# Fitting a nanobody to a DUF4365 domain-containing protein

An isoleucine sits in a loop of the target, a DUF4365 domain-containing protein, and the starting nanobody gathers around it with both framework and CDR side chains. Everything said here about structures and binding comes from computational prediction rather than measurement.

Target sequence: MDLAQQKEQFSVAYIKAIAAQAGLNNAHPSVDDDSIDLELIGKDFKGILRNPKIELQLKCTSRDLLNGNVIKFPLSLKNYNDLRGDNVLCPRYLAVLVIPENVQDWVEYKDEELILRNSCYWVSIRNHPKTYNKTKVTVDIPLKQRLTKETLVELMTLASKGEYL

Starting nanobody (VHH): QVQLAESGGGLVQAGGSLRLSCAASGRISNYRAMGWFRQAPGKERDFVAGIEIKDDSTYYADSVKGRFTITRDNYKNTLYLQMDSLKPEDTAVYYCKGLAFLPGGRGLLPVWGQGTLVTVSS

Co-folded model of the target and the binder:
Amino acid sequence: MDLAQQKEQFSVAYIKAIAAQAGLNNAHPSVDDDSIDLELIGKDFKGILRNPKIELQLKCTSRDLLNGNVIKFPLSLKNYNDLRGDNVLCPRYLAVLVIPENVQDWVEYKDEELILRNSCYWVSIRNHPKTYNKTKVTVDIPLKQRLTKETLVELMTLASKGEYL
Amino acid sequence: QVQLAESGGGLVQAGGSLRLSCAASGRISNYRAMGWFRQAPGKERDFVAGIEIKDDSTYYADSVKGRFTITRDNYKNTLYLQMDSLKPEDTAVYYCKGLAFLPGGRGLLPVWGQGTLVTVSS
Repeated sequence: MDLAQQKEQFSVAYIKAIAAQAGLNNAHPSVDDDSIDLELIGKDFKGILRNPKIELQLKCTSRDLLNGNVIKFPLSLKNYNDLRGDNVLCPRYLAVLVIPENVQDWVEYKDEELILRNSCYWVSIRNHPKTYNKTKVTVDIPLKQRLTKETLVELMTLASKGEYL
Repeated sequence: QVQLAESGGGLVQAGGSLRLSCAASGRISNYRAMGWFRQAPGKERDFVAGIEIKDDSTYYADSVKGRFTITRDNYKNTLYLQMDSLKPEDTAVYYCKGLAFLPGGRGLLPVWGQGTLVTVSS
């Protein structure tokens, strides 16, 4: 497994750990036609959809992309166009896991703890404008939008109410 | 093209009853789910009741369970909210919401009605 594949697997594992803590089920699309790496599935939520879903495009970076209070993430044109649309069955979000450069620092082993480094941040680019860029679009990911168990439950609750950020 | 229109709001005394209606343009089977929300002055819009159109599964906010009943009539293409044992804290603008299937079957379009005012006097 090369480094890029390791980053992909680590980001999936990171999100699945948080999703499990939140009591959310998950699924992987068999074909990545829509730039979706992971679906999270709720159960028995209080809204017009009892079992809501959200879909995530996962990215993982060790680069320092911080500019002020946002991460300036270069998103491929394909991913940008797939995530900015409003013609979707459930809400879609970009999630970026920031990791240490050295693979050995991704996981810290302690006697009674396992620490996954560092933090994951999310953003919606729903209804963002068409771009004339040919390959990549820089998107701003606010640092205050950290992906946690609490955040996942909040996004899922909005999805159950038919509210798409 | 896709529209929802609420009616049936008004002034009612505490302990009274009121029935709200939500007329859907087109067929109600074109919706994945529908529901009612309410917004009291200065507050966020809150979920009240919902129904999944496929199997009529219904869901209620805790504050209205046992007092409110959501139903639908496919023939009239209308969603209803029966509100019994009304309290002053039920005073709000009530909104109908639906998630309509888009043509081609993949996407959903959130649709809101204009709202109808319900005032419950003590």

Numbering runs sequentially along each chain, without an antibody scheme. The isoleucine is the target's Ile48, flanked by Gly47, Leu49 and Arg50. The binder's CDR3 also reaches two other stretches of the target, around Gly162 and Val88. Each variant is made from the best design so far, called the parent, and compared with it. All substitutions are in the binder.

1. Leu99, in the binder's CDR3, rests against the target's Ile48, Leu49 and Gly162. Is Leu99Val likely to make the binder stickier? Prediction: no, likely less sticky, so leucine stays. The variant has no reliable pose to inspect, but valine is a carbon shorter and probably cannot span the two target loops as leucine does.

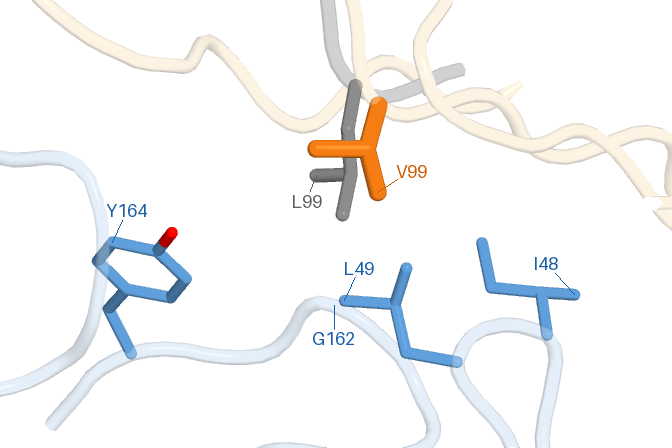
Leu99Val, with the old side chain in gray, the new one in orange, and target residues Ile48, Leu49, Gly162 and Tyr164 in blue. Dashes in these pictures mark polar contacts in a single prediction; only those that persist from model to model count as bonds in the text.

2. Gly35 in CDR1 only grazes the target's Ile48. Imagine a binder that differs from the parent by Gly35Ser alone: how would its affinity compare? Prediction: much lower, and glycine is kept. The variant cannot be placed with confidence. Glycine's contribution may be empty space, with even serine's small side chain taking room that the target's isoleucine needs.

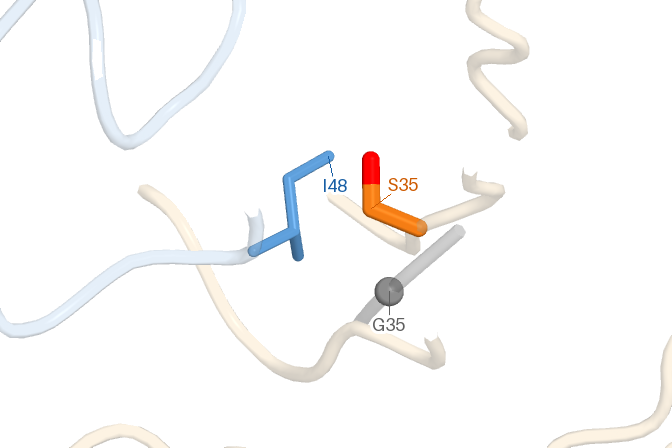
Gly35Ser beside the target's Ile48.

3. Lys97 in CDR3 hydrogen-bonds to the backbone of the target's Lys161 and Gly162 and lies against the latter. What happens to binding with Lys97Tyr? Prediction: it decreases sharply, so lysine remains. No dependable pose emerges. Lysine's flexible, charged tip suits backbone carbonyls where a helix ends, as the target's does here, and a rigid tyrosine probably cannot reproduce that arrangement.

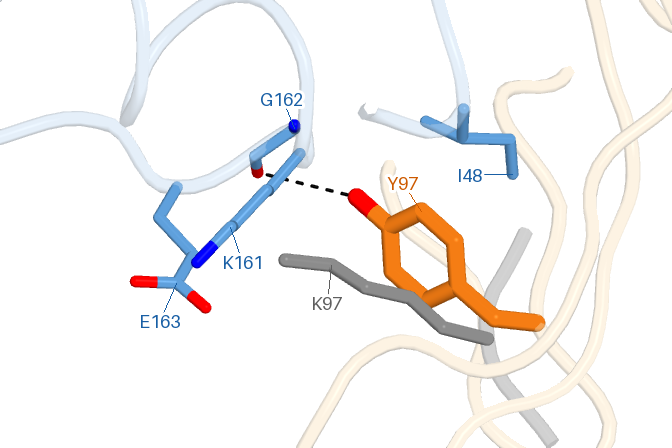
Lys97Tyr with the target's Ile48, Lys161, Gly162 and Glu163.

4. Arg32 in CDR1 leans on the target's Leu49. Up, down or flat: where does binding go after Arg32Val? Prediction: down, and the parent stands. The new contacts are uncertain. Valine looks like a natural partner for leucine, but arginine has a long hydrocarbon stem of its own, and its reach or its charge may matter more than being wholly nonpolar.

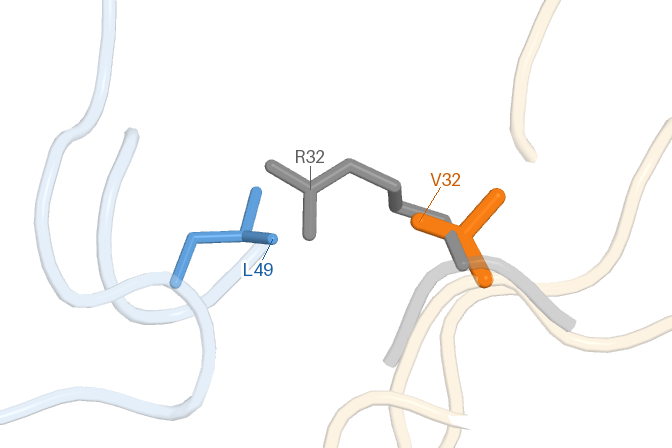
Arg32Val next to the target's Leu49.

5. Gly107 in CDR3 brushes the target's Asn87, Val88 and Leu89. What does Gly107Ile do to the strength of the complex? Prediction: it weakens it, so the substitution is dropped. Without a trustworthy pose the cause is a guess, but a branched side chain may restrict a bend that glycine makes easily.

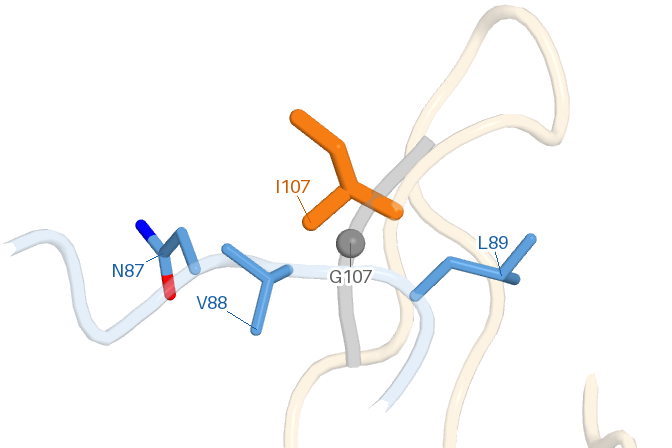
Gly107Ile alongside the target's Asn87, Val88 and Leu89.

6. Gly107Tyr puts an aromatic ring at the same position, where glycine skims the target from Asn87 to Leu89. Is binding lost or gained? Prediction: binding declines, and glycine stays. Again the pose is unresolved. Since a flat ring and a branched chain both do worse, the trouble may be bulk of any shape, or the loss of backbone freedom.

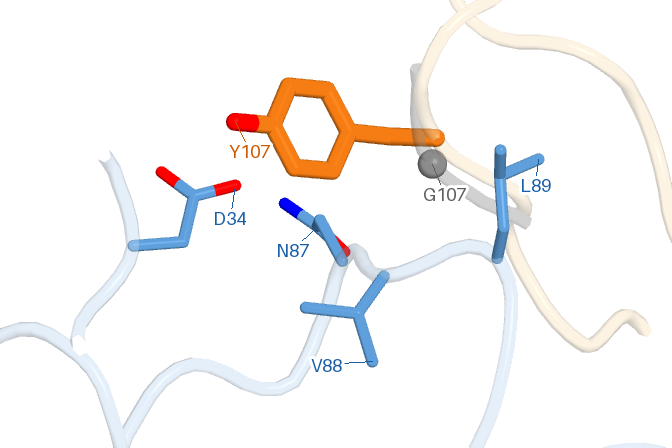
Gly107Tyr with the target's Asp34, Asn87, Val88 and Leu89.

7. Ala33 in CDR1 sets its methyl group against the target's Ile48. Should Ala33Val make the binder stickier? Prediction: no, likely far less sticky, so alanine is retained. The model offers no firm placement. Two extra methyl groups probably overfill a spot where alanine already meets the target.

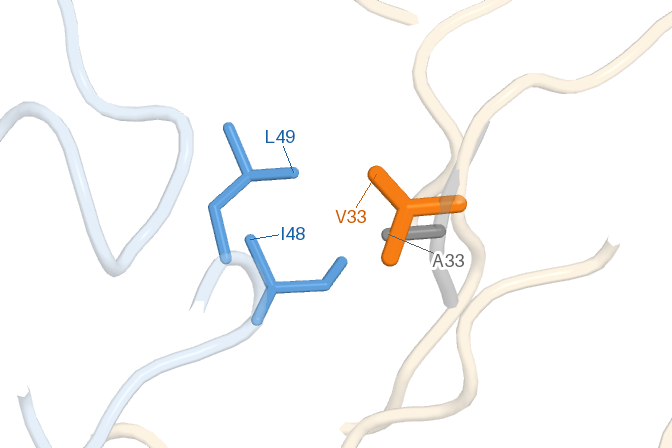
Ala33Val near the target's Ile48 and Leu49.

8. Tyr59 in CDR2 lies against the target's Arg50. Picture the parent with only Tyr59Arg changed: how would its affinity compare? Prediction: higher, and this variant becomes the parent. Arg59 still contacts the target's Arg50 and adds a hydrogen bond to the backbone of its Gly47. Two positive charges now sit close together, but arginines can stack, and the new bond plausibly outweighs the repulsion.

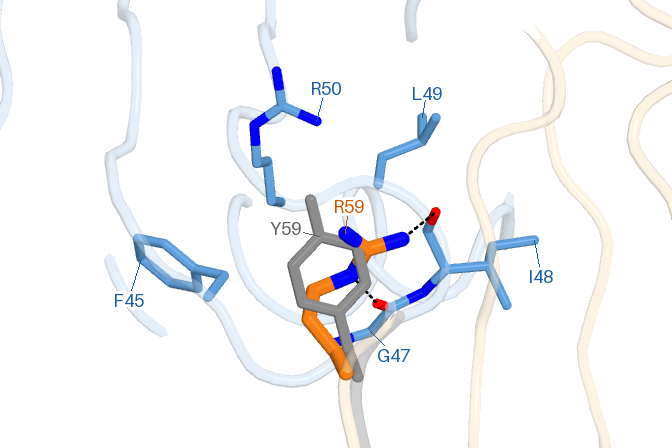
Tyr59Arg with the target's Phe45, Gly47, Ile48, Leu49 and Arg50.

9. The binder's Gly35 in CDR1 and Gly50 in CDR2 each make only glancing contact with the target's Ile48. What happens to binding with Gly35Phe/Gly50Thr? Prediction: it decreases greatly, and both glycines stay. There is no convincing pose, and the two effects cannot be separated. Still, the result fits the suggestion from Gly35Ser that the target's isoleucine needs room.

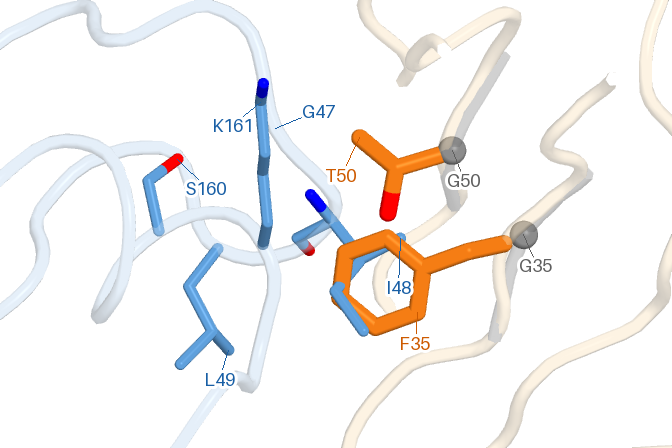
Gly35Phe/Gly50Thr laid onto the parent's pose, with the target's Gly47, Ile48, Leu49, Ser160 and Lys161.

10. Ala33Ser adds a hydroxyl to the CDR1 alanine that touches the target's Ile48. Is binding up, down or flat? Prediction: down, so alanine is kept. Ser33 preserves the contact and even hydrogen-bonds to that isoleucine's backbone, so the contacts alone do not explain the loss. Stripping water from the hydroxyl may cost more than the bond repays. Taken with the valine result, this suggests a position best kept small and nonpolar.

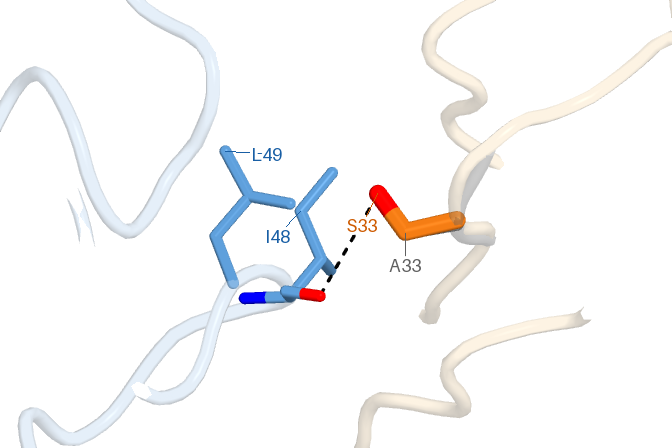
Ala33Ser beside the target's Ile48 and Leu49.

11. In the current parent, the backbone of CDR3's Gly107 hydrogen-bonds to the target's Asn87. What does Gly107Leu do to the strength of the complex? Prediction: it weakens it severely, and the parent is unchanged. The variant's contacts cannot be read reliably. Three different side chains have now fared worse than glycine, which points to a tight or unusually bent piece of loop.

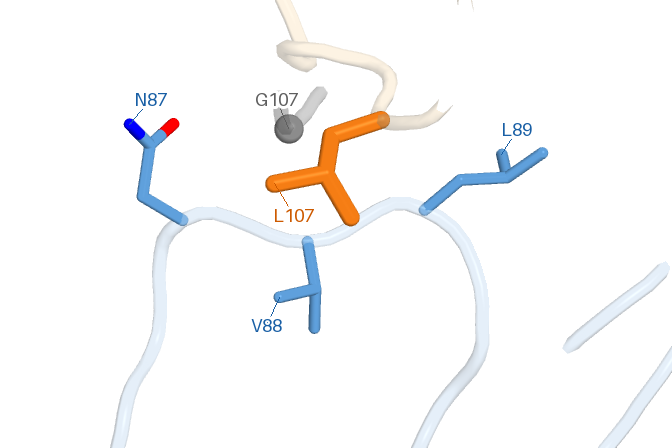
Gly107Leu with the target's Asn87, Val88 and Leu89.

12. Glu52 in CDR2 touches the target's Leu49 and hydrogen-bonds to the backbone of its Arg50. Is binding lost or gained with Glu52Leu? Prediction: binding declines steeply, so glutamate remains. No credible pose is available. Leucine could offer nonpolar contact, but its side chain cannot accept a hydrogen bond, which probably accounts for much of the loss.

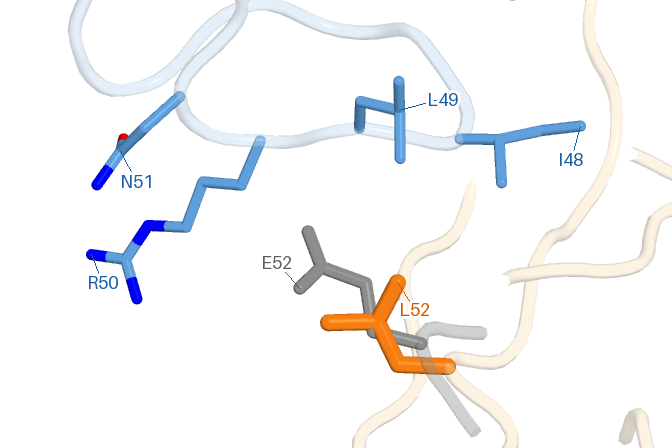
Glu52Leu among the target's Ile48, Leu49, Arg50 and Asn51.

13. In CDR3, Arg106 lightly skirts the target's Asn87, Val88 and Leu89, while the binder's Gly107 bonds to that asparagine through its backbone. Is Arg106Pro/Gly107Leu likely to make the binder stickier? Prediction: no, likely much less sticky, and neither substitution is kept. The pose is uncertain. Gly107Leu was already very damaging alone, so all we learn about proline is that it does not rescue it.

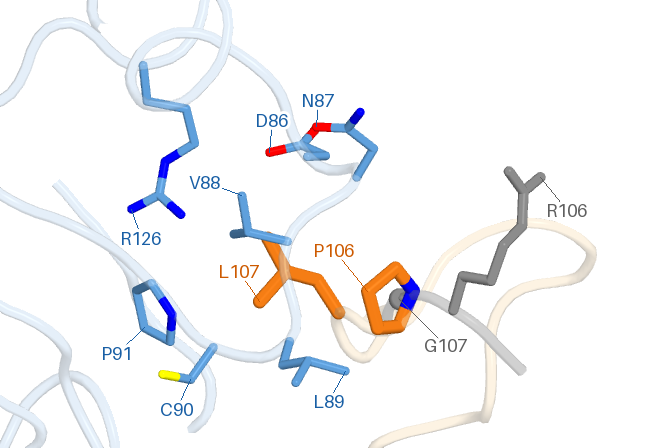
Arg106Pro/Gly107Leu with the target's Asp86 through Pro91 and Arg126.

14. Leu102 in CDR3 rests on the target's Asn87. Suppose Leu102Arg is the only difference from the parent: how would affinity compare? Prediction: higher, making this the new parent. Arg102 keeps that contact and reaches the target's Asp86, lying against it, forming a salt bridge and hydrogen-bonding to its backbone. Pairing with this acidic residue appears to be worth more than any repulsion from the target's nearby Arg126.

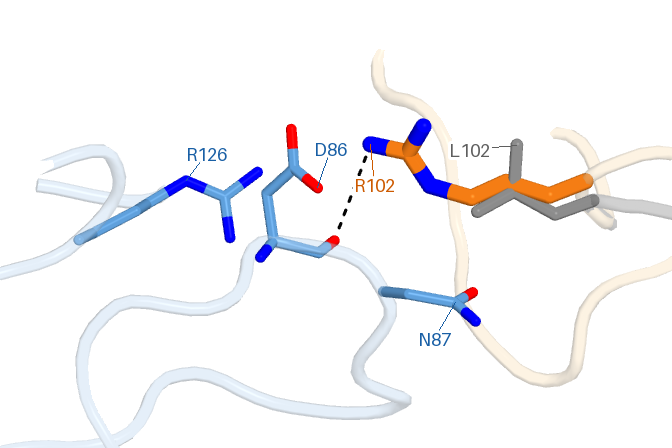
Leu102Arg with the target's Asp86, Asn87 and Arg126.

15. CDR3's Leu99 contacts the target's Ile48, Leu49 and Gly162, and CDR3's Pro110 sits against the target's Tyr164. What happens to binding with Leu99Phe/Pro110Arg? Prediction: it decreases sharply, and the pair is discarded. Phe99 keeps leucine's partners, while Arg110 touches the target's Gly162 and Tyr164 and forms a salt bridge with its Asp86, close to its positively charged Arg126. Elsewhere, binder Ser57 gains a hydrogen bond to target Arg50, and binder Lys97 shifts its packing from target Gly162 to Ile48. The binder's Ala33 and Glu52 lose their packing against target Ile48 and Leu49, respectively. The larger side chains may unsettle the overall fit, though neither can be blamed individually.

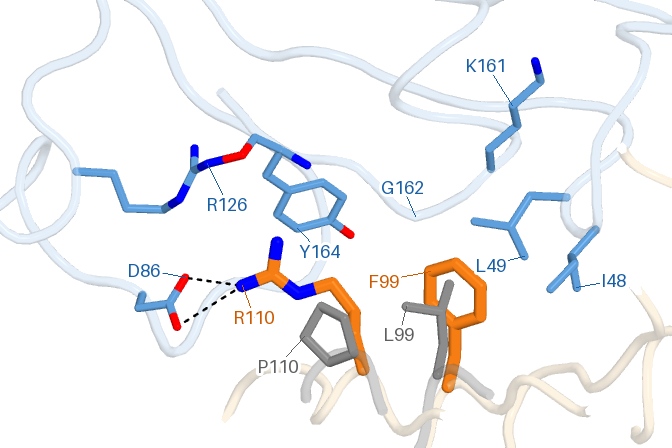
Leu99Phe/Pro110Arg with target residues including Ile48, Leu49, Asp86, Arg126, Gly162 and Tyr164.

16. Pro110Phe changes only the CDR3 proline that meets the target's Tyr164. Does binding go up, down or stay flat? Prediction: down, so proline stays. Phe110 still touches the tyrosine, and binder Lys97 gains contact with target Ile48. However, binder Leu99 loses its contact with that isoleucine, and the backbone hydrogen bond between binder Leu108 and target Val88 disappears. Proline's rigidity may hold CDR3 in shape, which would also fit the previous variant.

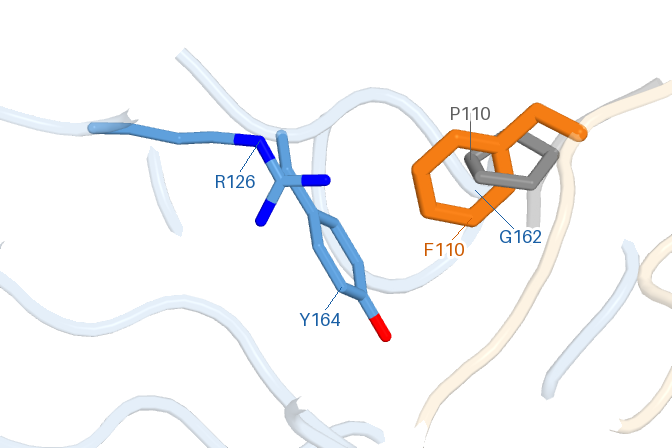
Pro110Phe near the target's Arg126, Gly162 and Tyr164.

17. Arg32 in CDR1 lies on the target's Leu49, while Leu108 in CDR3 touches the target's Leu89 and shares a backbone-to-backbone hydrogen bond with its Val88. What does Arg32Lys/Leu108Ile do to the strength of the complex? Prediction: it strengthens it, and both substitutions are carried forward. Those contacts all survive, and Ile108 also reaches the target's Tyr164. That extra packing may help, and lysine retains the long stem and charge that valine lacked. Neither substitution is tested alone, so the gain belongs to the pair.

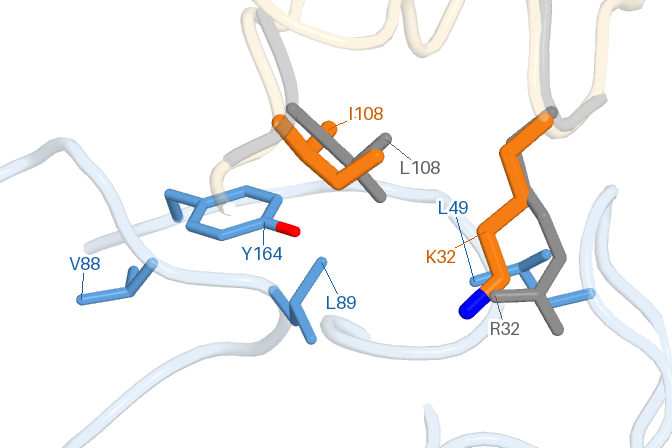
Arg32Lys/Leu108Ile with the target's Leu49, Val88, Leu89 and Tyr164.

The best design overall carries Arg32Lys/Tyr59Arg/Leu102Arg/Leu108Ile. It is predicted to bind far better than the starting nanobody, and its interface is modelled with confidence.

Final sequence: QVQLAESGGGLVQAGGSLRLSCAASGRISNYKAMGWFRQAPGKERDFVAGIEIKDDSTRYADSVKGRFTITRDNYKNTLYLQMDSLKPEDTAVYYCKGLAFRPGGRGILPVWGQGTLVTVSS

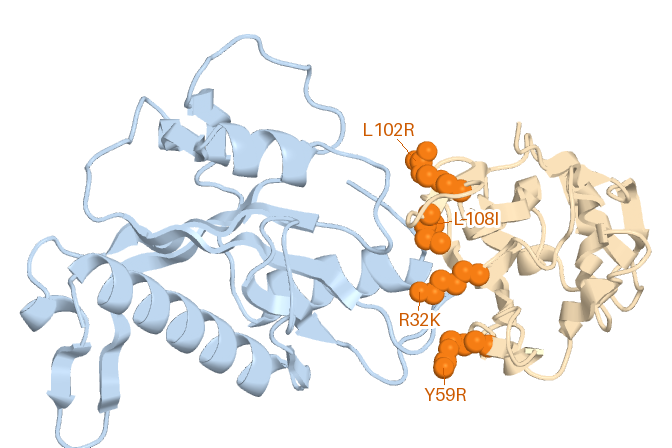
The whole final complex, with the target in pale blue, the binder in pale orange and the side chains that differ from the start as orange spheres.

What does this target want from a binder? Around its Ile48, the predictions favor a nonpolar cradle with room inside. The binder's framework Phe37 and Phe47 supply the packing along with Leu99, while its Ala33, Gly35 and possibly Gly50 are best left small. A long, positively charged side chain at binder position 32 suits the spot beside target Leu49.

Around that core, the models favor polar side chains that reach the target's backbone. Binder Lys97 bonds to target Lys161 and Gly162, and binder Glu52 to target Arg50. Binder Arg59 bonds to target Phe45 in the final model, having first paired with Gly47 in the same loop. Salt bridges join binder Arg102 to target Asp86 and binder Asp62, which is never varied, to target Lys46. Along CDR3, the preferred arrangement is Gly107, Ile108 and Pro110, which together make backbone hydrogen bonds to the target's Asn87 and Val88 and cover its Leu89 and Tyr164.

The predictions argue against crowding the target's Ile48, shortening binder position 32 or 99 to valine, trading the binder's Glu52 or Lys97 for a greasier residue, and replacing its Gly107 or Pro110 with something bulky. They favor a new hydrogen bond or salt bridge mainly where it leaves the nonpolar core and the existing fit intact.